Antibody mutations against a molybdopterin synthase sulfur carrier subunit

Our target is the molybdopterin synthase sulfur carrier subunit from Actinomycetota: MATLRLFASAREAAGCGSDTFPEKSVGALLDAAIGRYGTPFAEVLPTCRVWLNGEEADRETALQDSDEVAVLPPVSGGL

We start from this antibody Fv, with each chain numbered sequentially: VH: QVQLQESGPGLVKPSETLSLTCTVSGYSPSTDYNDNWIRQPFGKGLEWMGYIKNNGEIDFNPSLKNRVTISRDTSKNQFSLKLSSVTAADTAVYYCARLDQTKFKVYWGQGTTVTVSS VL: DIQMTQSPSSLSASVGDRVTITCRASQDINDYLNWYQQKPGKAPKLLIYYAELLQSGVPSRFSGSGSGTDYTFTISSLQPEDIATYFCQQNKSNPVTFGGGTKLEIK

This is the structural model for those sequences.
Amino acid sequence: MATLRLFASAREAAGCGSDTFPEKSVGALLDAAIGRYGTPFAEVLPTCRVWLNGEEADRETALQDSDEVAVLPPVSGGL
Amino acid sequence: QVQLQESGPGLVKPSETLSLTCTVSGYSPSTDYNDNWIRQPFGKGLEWMGYIKNNGEIDFNPSLKNRVTISRDTSKNQFSLKLSSVTAADTAVYYCARLDQTKFKVYWGQGTTVTVSS
Amino acid sequence: DIQMTQSPSSLSASVGDRVTITCRASQDINDYLNWYQQKPGKAPKLLIYYAELLQSGVPSRFSGSGSGTDYTFTISSLQPEDIATYFCQQNKSNPVTFGGGTKLEIK
Repeated sequence: MATLRLFASAREAAGCGSDTFPEKSVGALLDAAIGRYGTPFAEVLPTCRVWLNGEEADRETALQDSDEVAVLPPVSGGL
Repeated sequence: QVQLQESGPGLVKPSETLSLTCTVSGYSPSTDYNDNWIRQPFGKGLEWMGYIKNNGEIDFNPSLKNRVTISRDTSKNQFSLKLSSVTAADTAVYYCARLDQTKFKVYWGQGTTVTVSS
Repeated sequence: DIQMTQSPSSLSASVGDRVTITCRASQDINDYLNWYQQKPGKAPKLLIYYAELLQSGVPSRFSGSGSGTDYTFTISSLQPEDIATYFCQQNKSNPVTFGGGTKLEIK
């Protein structure tokens, strides 16, 4: 299962900082996360950057069991 | 690669206006970024002065708001600071810094010392 | 404004020691926290963002943790090159604010 890591407002919206998903693509994992966490997360996610193993990733990118998907909201302050 | 460089006078007289320019090179203009001014009095902590975003939005530290102007010239890849009515308390090292929100990286200038003295 | 209270203000430790610096925000900053290293005469260098993510090129002996208002920066095994002043900084909201700094020395 791949790991999902959630930061800042994404963590707040989901109610957890880390979770696991069996889905085999970034997009499928994020869609499953919307289903699991509900509307607050669905509203935050479009504002966020999504990384796979520290690199920006597309929804179509395939996932392996050791993979780590991170959801990184924009910072609110200037710096 | 990406470089920020502060320029401007190192000595400013009390009551006058401090004016600095930051020149940015080696950076792609297609990203989400904030251009900031930060200062540090010698041996002391850092103070955020304000920013201008790539979309033109500006904000200032409330403690300095009535004295600070931030502007930019995108054709020269520059952004600028003016601080009016300076006193000796404004003597500090002044840094420009760019936050790239796409990469979550902060690029700092080397800093420039500005001394306010008669 | 969000005040950042950093402790200790100075710290002396031996090479190989585990070093811990704490930062407390006056209100919940929800992981919007950076840790910086600053050496004399140099600009600050970002080490950690989102409270726990290492910037690229930063050695793994550096780590961050915490949530809400209480955050911790750790050097697992102090090295001679880690002599510097360390700052926390919140970017939850403007004005961006910094902790007072911790001057770290090797004894």

All structures and outcomes here are computed rather than measured, each effect coming from a comparison of predicted interfaces.

Our first trial, VL Y49V+K92D, is predicted to strengthen binding. Framework position VL 49 still rests against target W51, while VL 92, in CDR-L3, only grazes target S76 and G77 with either charge. The contacts offer no clear explanation, and we cannot credit either mutation alone. Both enter the running best.

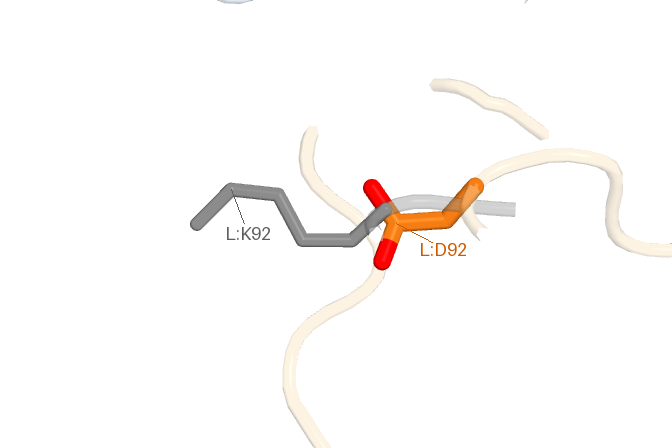
VL K92D, with the old side chain gray and the new one orange; target residues, blue in other close-ups, are too distant to appear. The close-ups each come from a single predicted structure, whose polar contacts are dashed; a bond that most other predictions lack is treated as absent in the text.

Next, VL D31Y+Y50G is predicted to weaken binding sharply. In CDR-L1, VL 31 trades its salt bridge with target R11 for a hydrogen bond and packing. In CDR-L2, glycine removes a ring that lay against target F7 and L72 and hydrogen-bonded to the P73 backbone. Either change could be costly, and we keep neither.

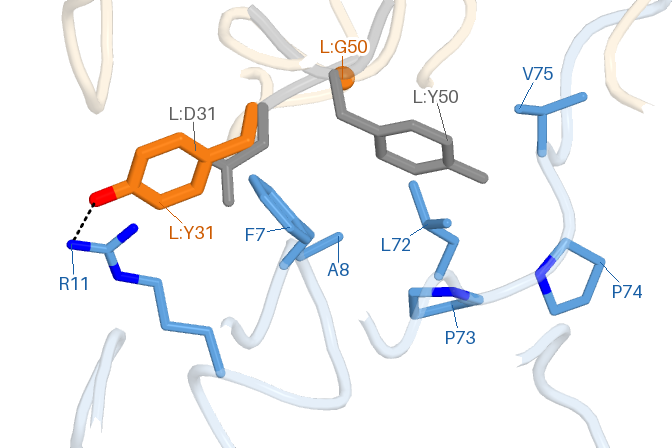
VL D31Y+Y50G with target F7, A8, R11, L72 and P73.

With VH L99R, in CDR-H3, binding is predicted to strengthen. Leucine touched only L79, the end of the target's tail. Arginine keeps that contact, reaches target V75 and hydrogen-bonds to the G77 backbone. A glycine-rich tail leaves its carbonyls accessible, which probably suits a long hydrogen-bond donor. The arginine joins the running best.

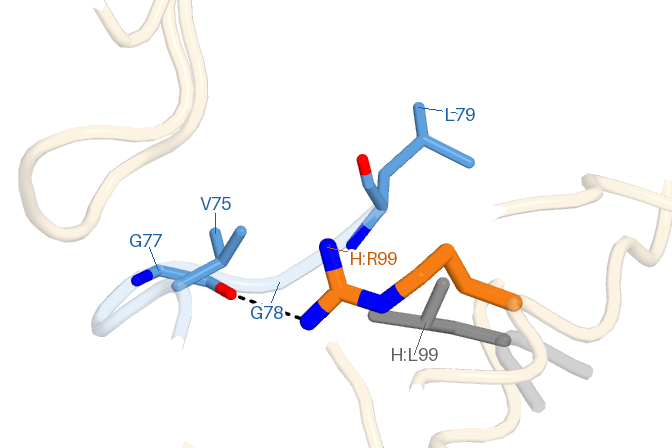
VH L99R with target V75, G77, G78 and L79.

VH F104Y, also in CDR-H3, leaves predicted binding about the same. Phenylalanine lay against target R49, W51 and L72; tyrosine holds on to W51 and exchanges the others for V75. Either ring seems acceptable, and phenylalanine stays.

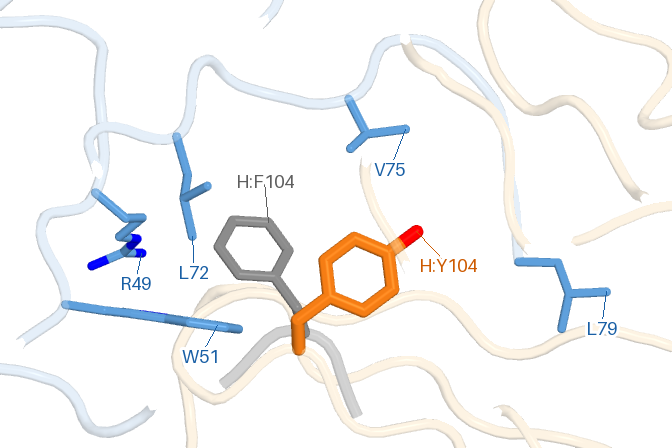
VH F104Y with target R49, W51, L72 and V75.

Over in CDR-L1, VL Y32V is predicted to weaken binding. Tyrosine spanned target A8, P74 and V75 and hydrogen-bonded to the P74 backbone. Valine reaches only V75, so it is probably too short for this site. We keep tyrosine.

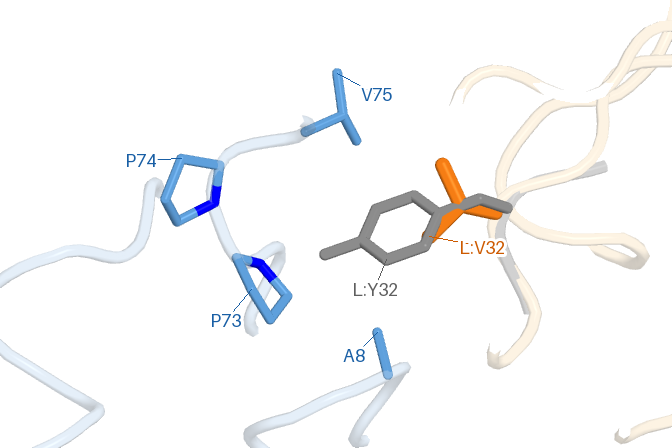
VL Y32V with target A8, P74 and V75.

Weaker binding is predicted for VH Y51F+VL N91D. VH 51, in CDR-H2, meets target G78 with or without its hydroxyl. VL 91, in CDR-L3, gains some packing but loses its hydrogen bond to the target L79 backbone. Aspartate lacks asparagine's donor group, which may matter, although the pair prevents us from assigning blame. Both are dropped.

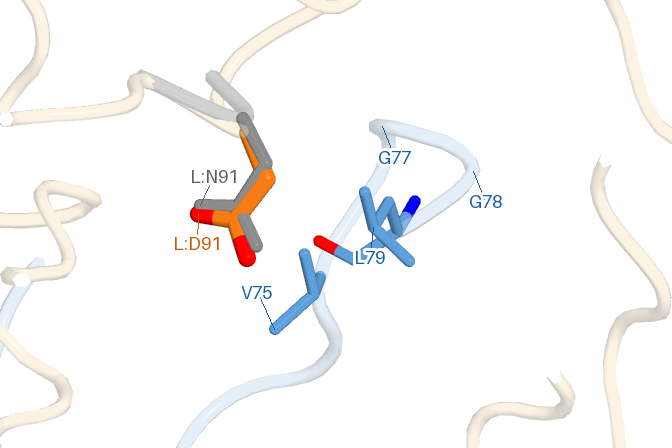
VL N91D with target V75, G77, G78 and L79.

The trial of VL D31W brings little change in predicted binding. Aspartate's salt bridge with target R11 and hydrogen bond to the A8 backbone give way to packing against A8, R11 and E12. The broad ring apparently compensates, so that salt bridge looks replaceable. The running best is unchanged.

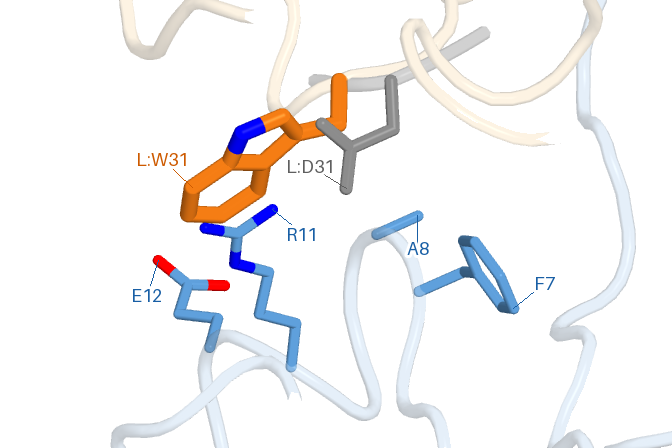
VL D31W with target A8, R11 and E12.

Now take VL L53H in CDR-L2, which is predicted to weaken binding greatly. Leucine sat against target F7 and L72. Histidine keeps F7 but touches W51 instead of L72. A flat, polar ring is probably a poor match for this hydrophobic patch, and leucine remains.

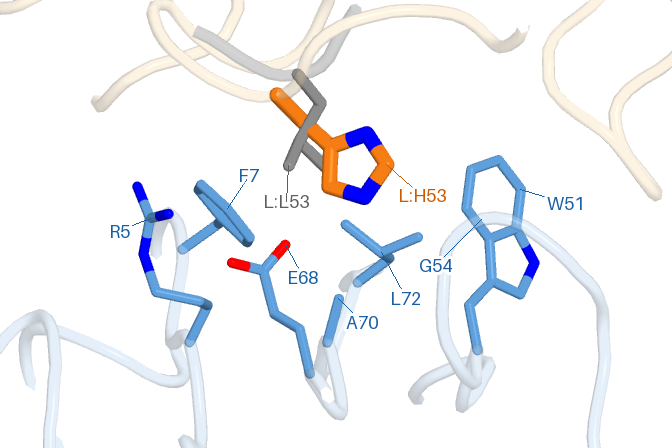
VL L53H with target F7, W51 and L72.

VL V49Y, restoring the starting residue, is predicted to strengthen binding. In the current model valine has no consistent target contact, whereas tyrosine both presses against target W51 and hydrogen-bonds to it. We carry tyrosine forward. This hints that VL K92D drove the gain in the first trial, though it is never tested alone.

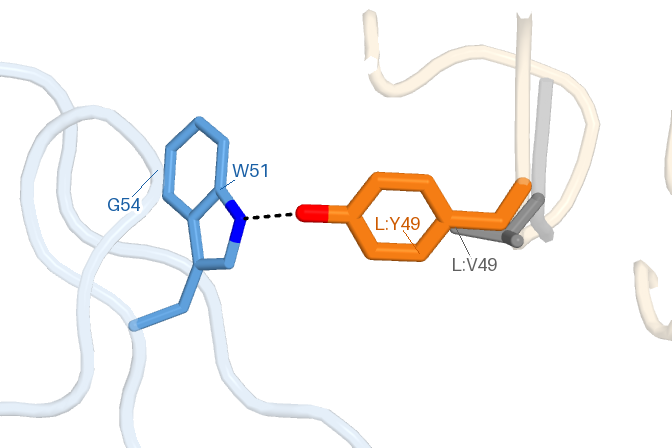
VL V49Y with target W51 and G54.

For VL L53Y, the prediction is much weaker binding. Leucine now contacts target F7, W51 and L72; tyrosine retains only F7 and picks up A70. The neighboring hydrogen bond from VL Y49 to target W51 also disappears. Taken with histidine, this suggests the site prefers a compact aliphatic side chain to a ring, so leucine stays.

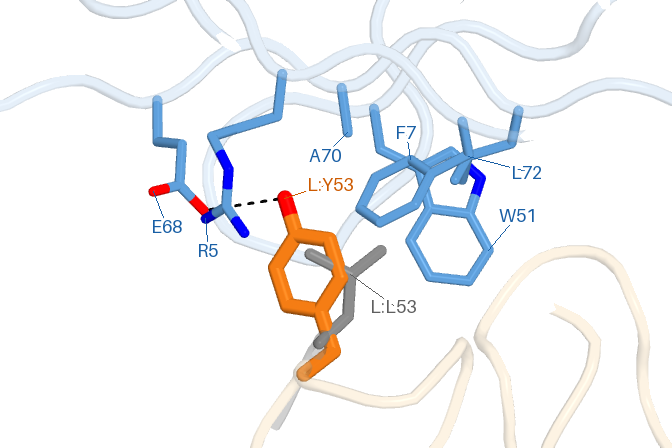
VL L53Y with target F7, W51, A70 and L72.

Nearby, VL Y50N is predicted to weaken binding severely. Tyrosine covered target F7, L72 and V75 and hydrogen-bonded to the P73 backbone, while asparagine merely brushes F7 and L72. A small polar group apparently cannot replace the ring. Losing this tyrosine may also explain much of the earlier result with glycine, and we retain it.

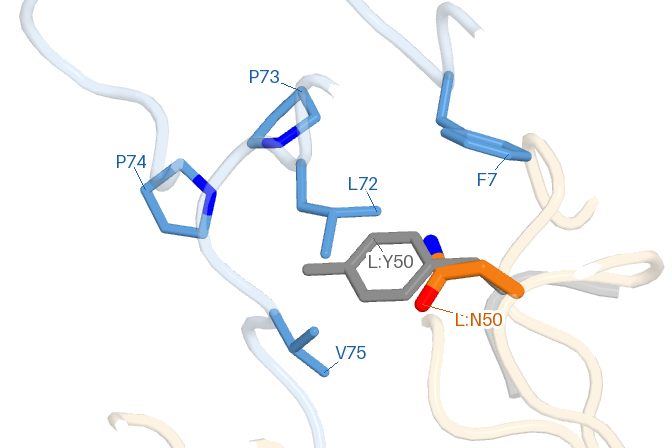
VL Y50N with target F7, L72, P73 and V75.

Predicted binding hardly moves with VL N30E in CDR-L1. Glutamate preserves the contact with target A8 but loses the hydrogen bond to E12, which therefore seems to contribute little. We do not adopt it.

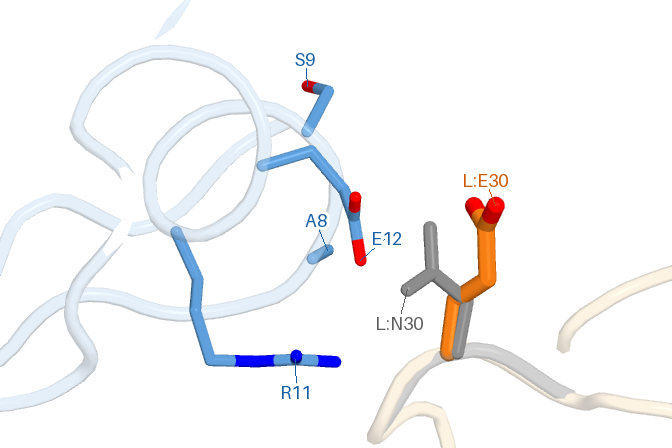
VL N30E with target A8 and E12.

In CDR-H1, VH N34P makes no clear difference to predicted binding. Proline still touches target G78 but cannot hydrogen-bond to the L79 backbone as asparagine did. New bonds to the tail's backbone from VH N36, VH R99 and VL Q89 may make up for it. Asparagine stays in place.

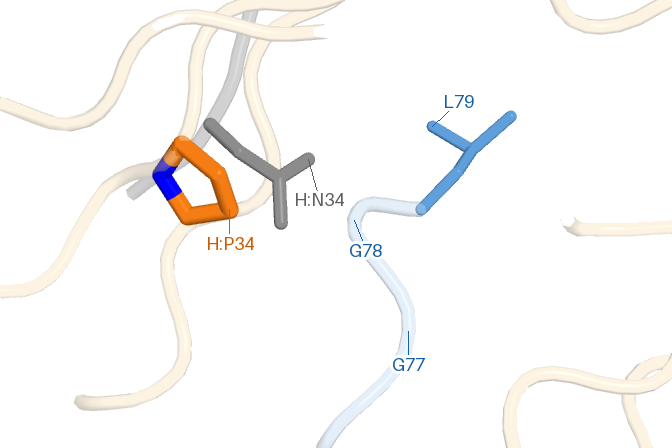
VH N34P with target G78 and L79.

Together, VH R99L+VL D31E are predicted to weaken binding substantially. Leucine keeps target L79 but gives up V75 and arginine's hydrogen bonds to the G77 and L79 backbone. Glutamate maintains the salt bridge with target R11 and the bond to A8, though it loses F7. The earlier gain from arginine makes its removal a likely contributor, but glutamate's share is unknown. Neither is kept.

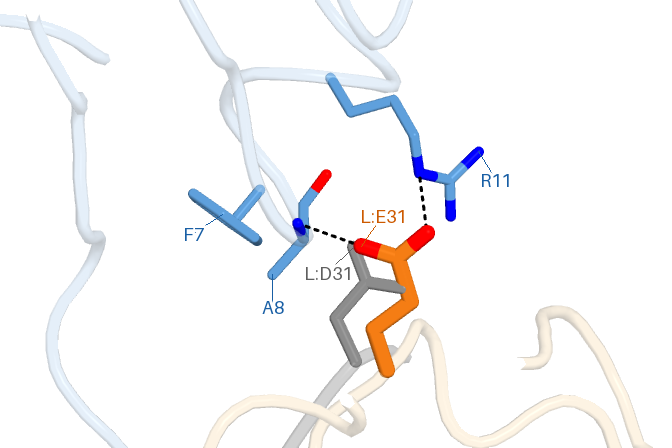
VL D31E with target F7, A8 and R11.

On its own, VH R99V is predicted to weaken binding. Valine, like leucine, touches only target L79 and offers no side-chain hydrogen bonds to the tail. That supports a preference for length and donor groups here, and arginine remains.

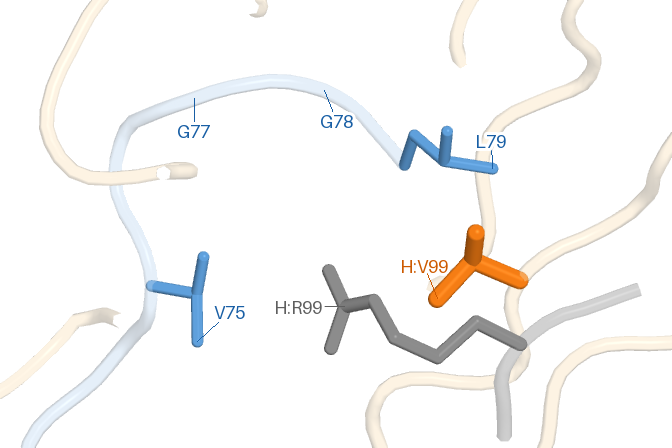
VH R99V with target V75, G77 and L79.

With VH D32E in CDR-H1, predicted binding is essentially unchanged. Both acids form a salt bridge with target R49, so the extra length seems unimportant. We stay with aspartate.

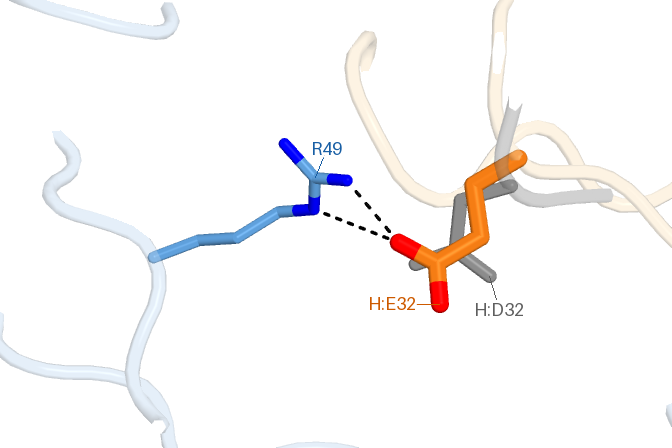
VH D32E with target R49.

VH F104L is predicted to weaken binding. Phenylalanine now stretches across target R49, W51, E56 and L72, but leucine reaches only W51, and VL Y49 and VL L53 lose interactions with that tryptophan. Since tyrosine was tolerated, an aromatic ring seems to matter more than hydrophobicity alone. Phenylalanine is retained.

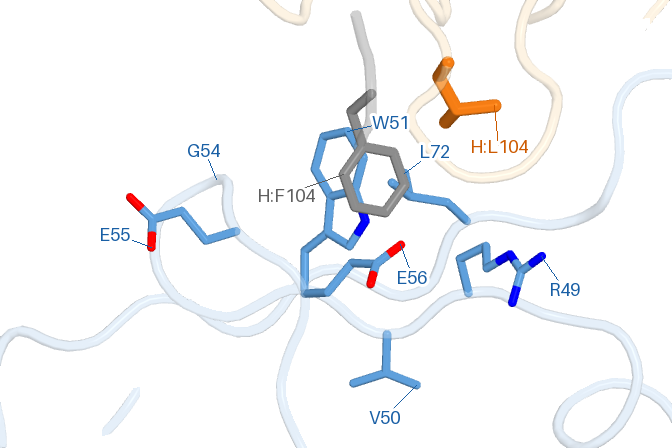
VH F104L with target R49, W51, E56 and L72.

The overall best design thus carries VH L99R+VL K92D, with VL 49 back to tyrosine. Its interface is modelled with confidence, and it is predicted to bind far more strongly than the starting antibody: VH: QVQLQESGPGLVKPSETLSLTCTVSGYSPSTDYNDNWIRQPFGKGLEWMGYIKNNGEIDFNPSLKNRVTISRDTSKNQFSLKLSSVTAADTAVYYCARRDQTKFKVYWGQGTTVTVSS VL: DIQMTQSPSSLSASVGDRVTITCRASQDINDYLNWYQQKPGKAPKLLIYYAELLQSGVPSRFSGSGSGTDYTFTISSLQPEDIATYFCQQNDSNPVTFGGGTKLEIK

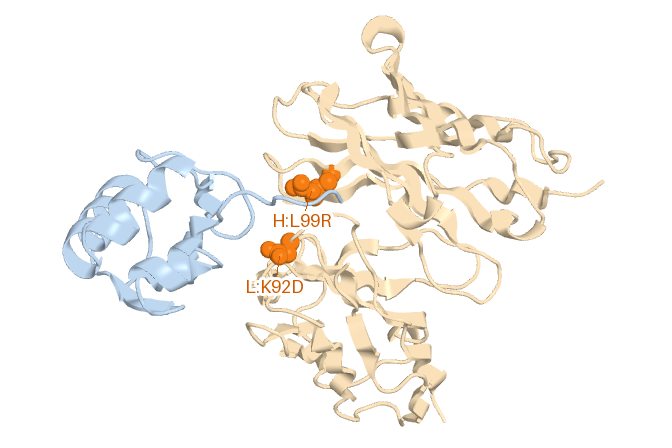
The final complex, with the target pale blue, the binder pale orange and the side chains that differ from the start as orange spheres.

So what does this target want from a binder? On its hydrophobic patch of F7, W51 and L72, the predictions favor tyrosines at VL 49 and VL 50, a compact leucine at VL 53 and an aromatic ring at VH 104. Along the target's tail, from P74 to L79, they favor tyrosine at VL 32 and arginine at VH 99, combining reach with hydrogen bonds to the backbone. With less certainty, they support keeping asparagine at VL 91 and aspartate at VL 92.

The predictions are more forgiving at VL 30, VL 31, VH 32 and VH 34, where the single mutations tried change little. They argue against rings at VL 53, smaller replacements for the interface's aromatic residues, and short hydrophobic side chains at VH 99.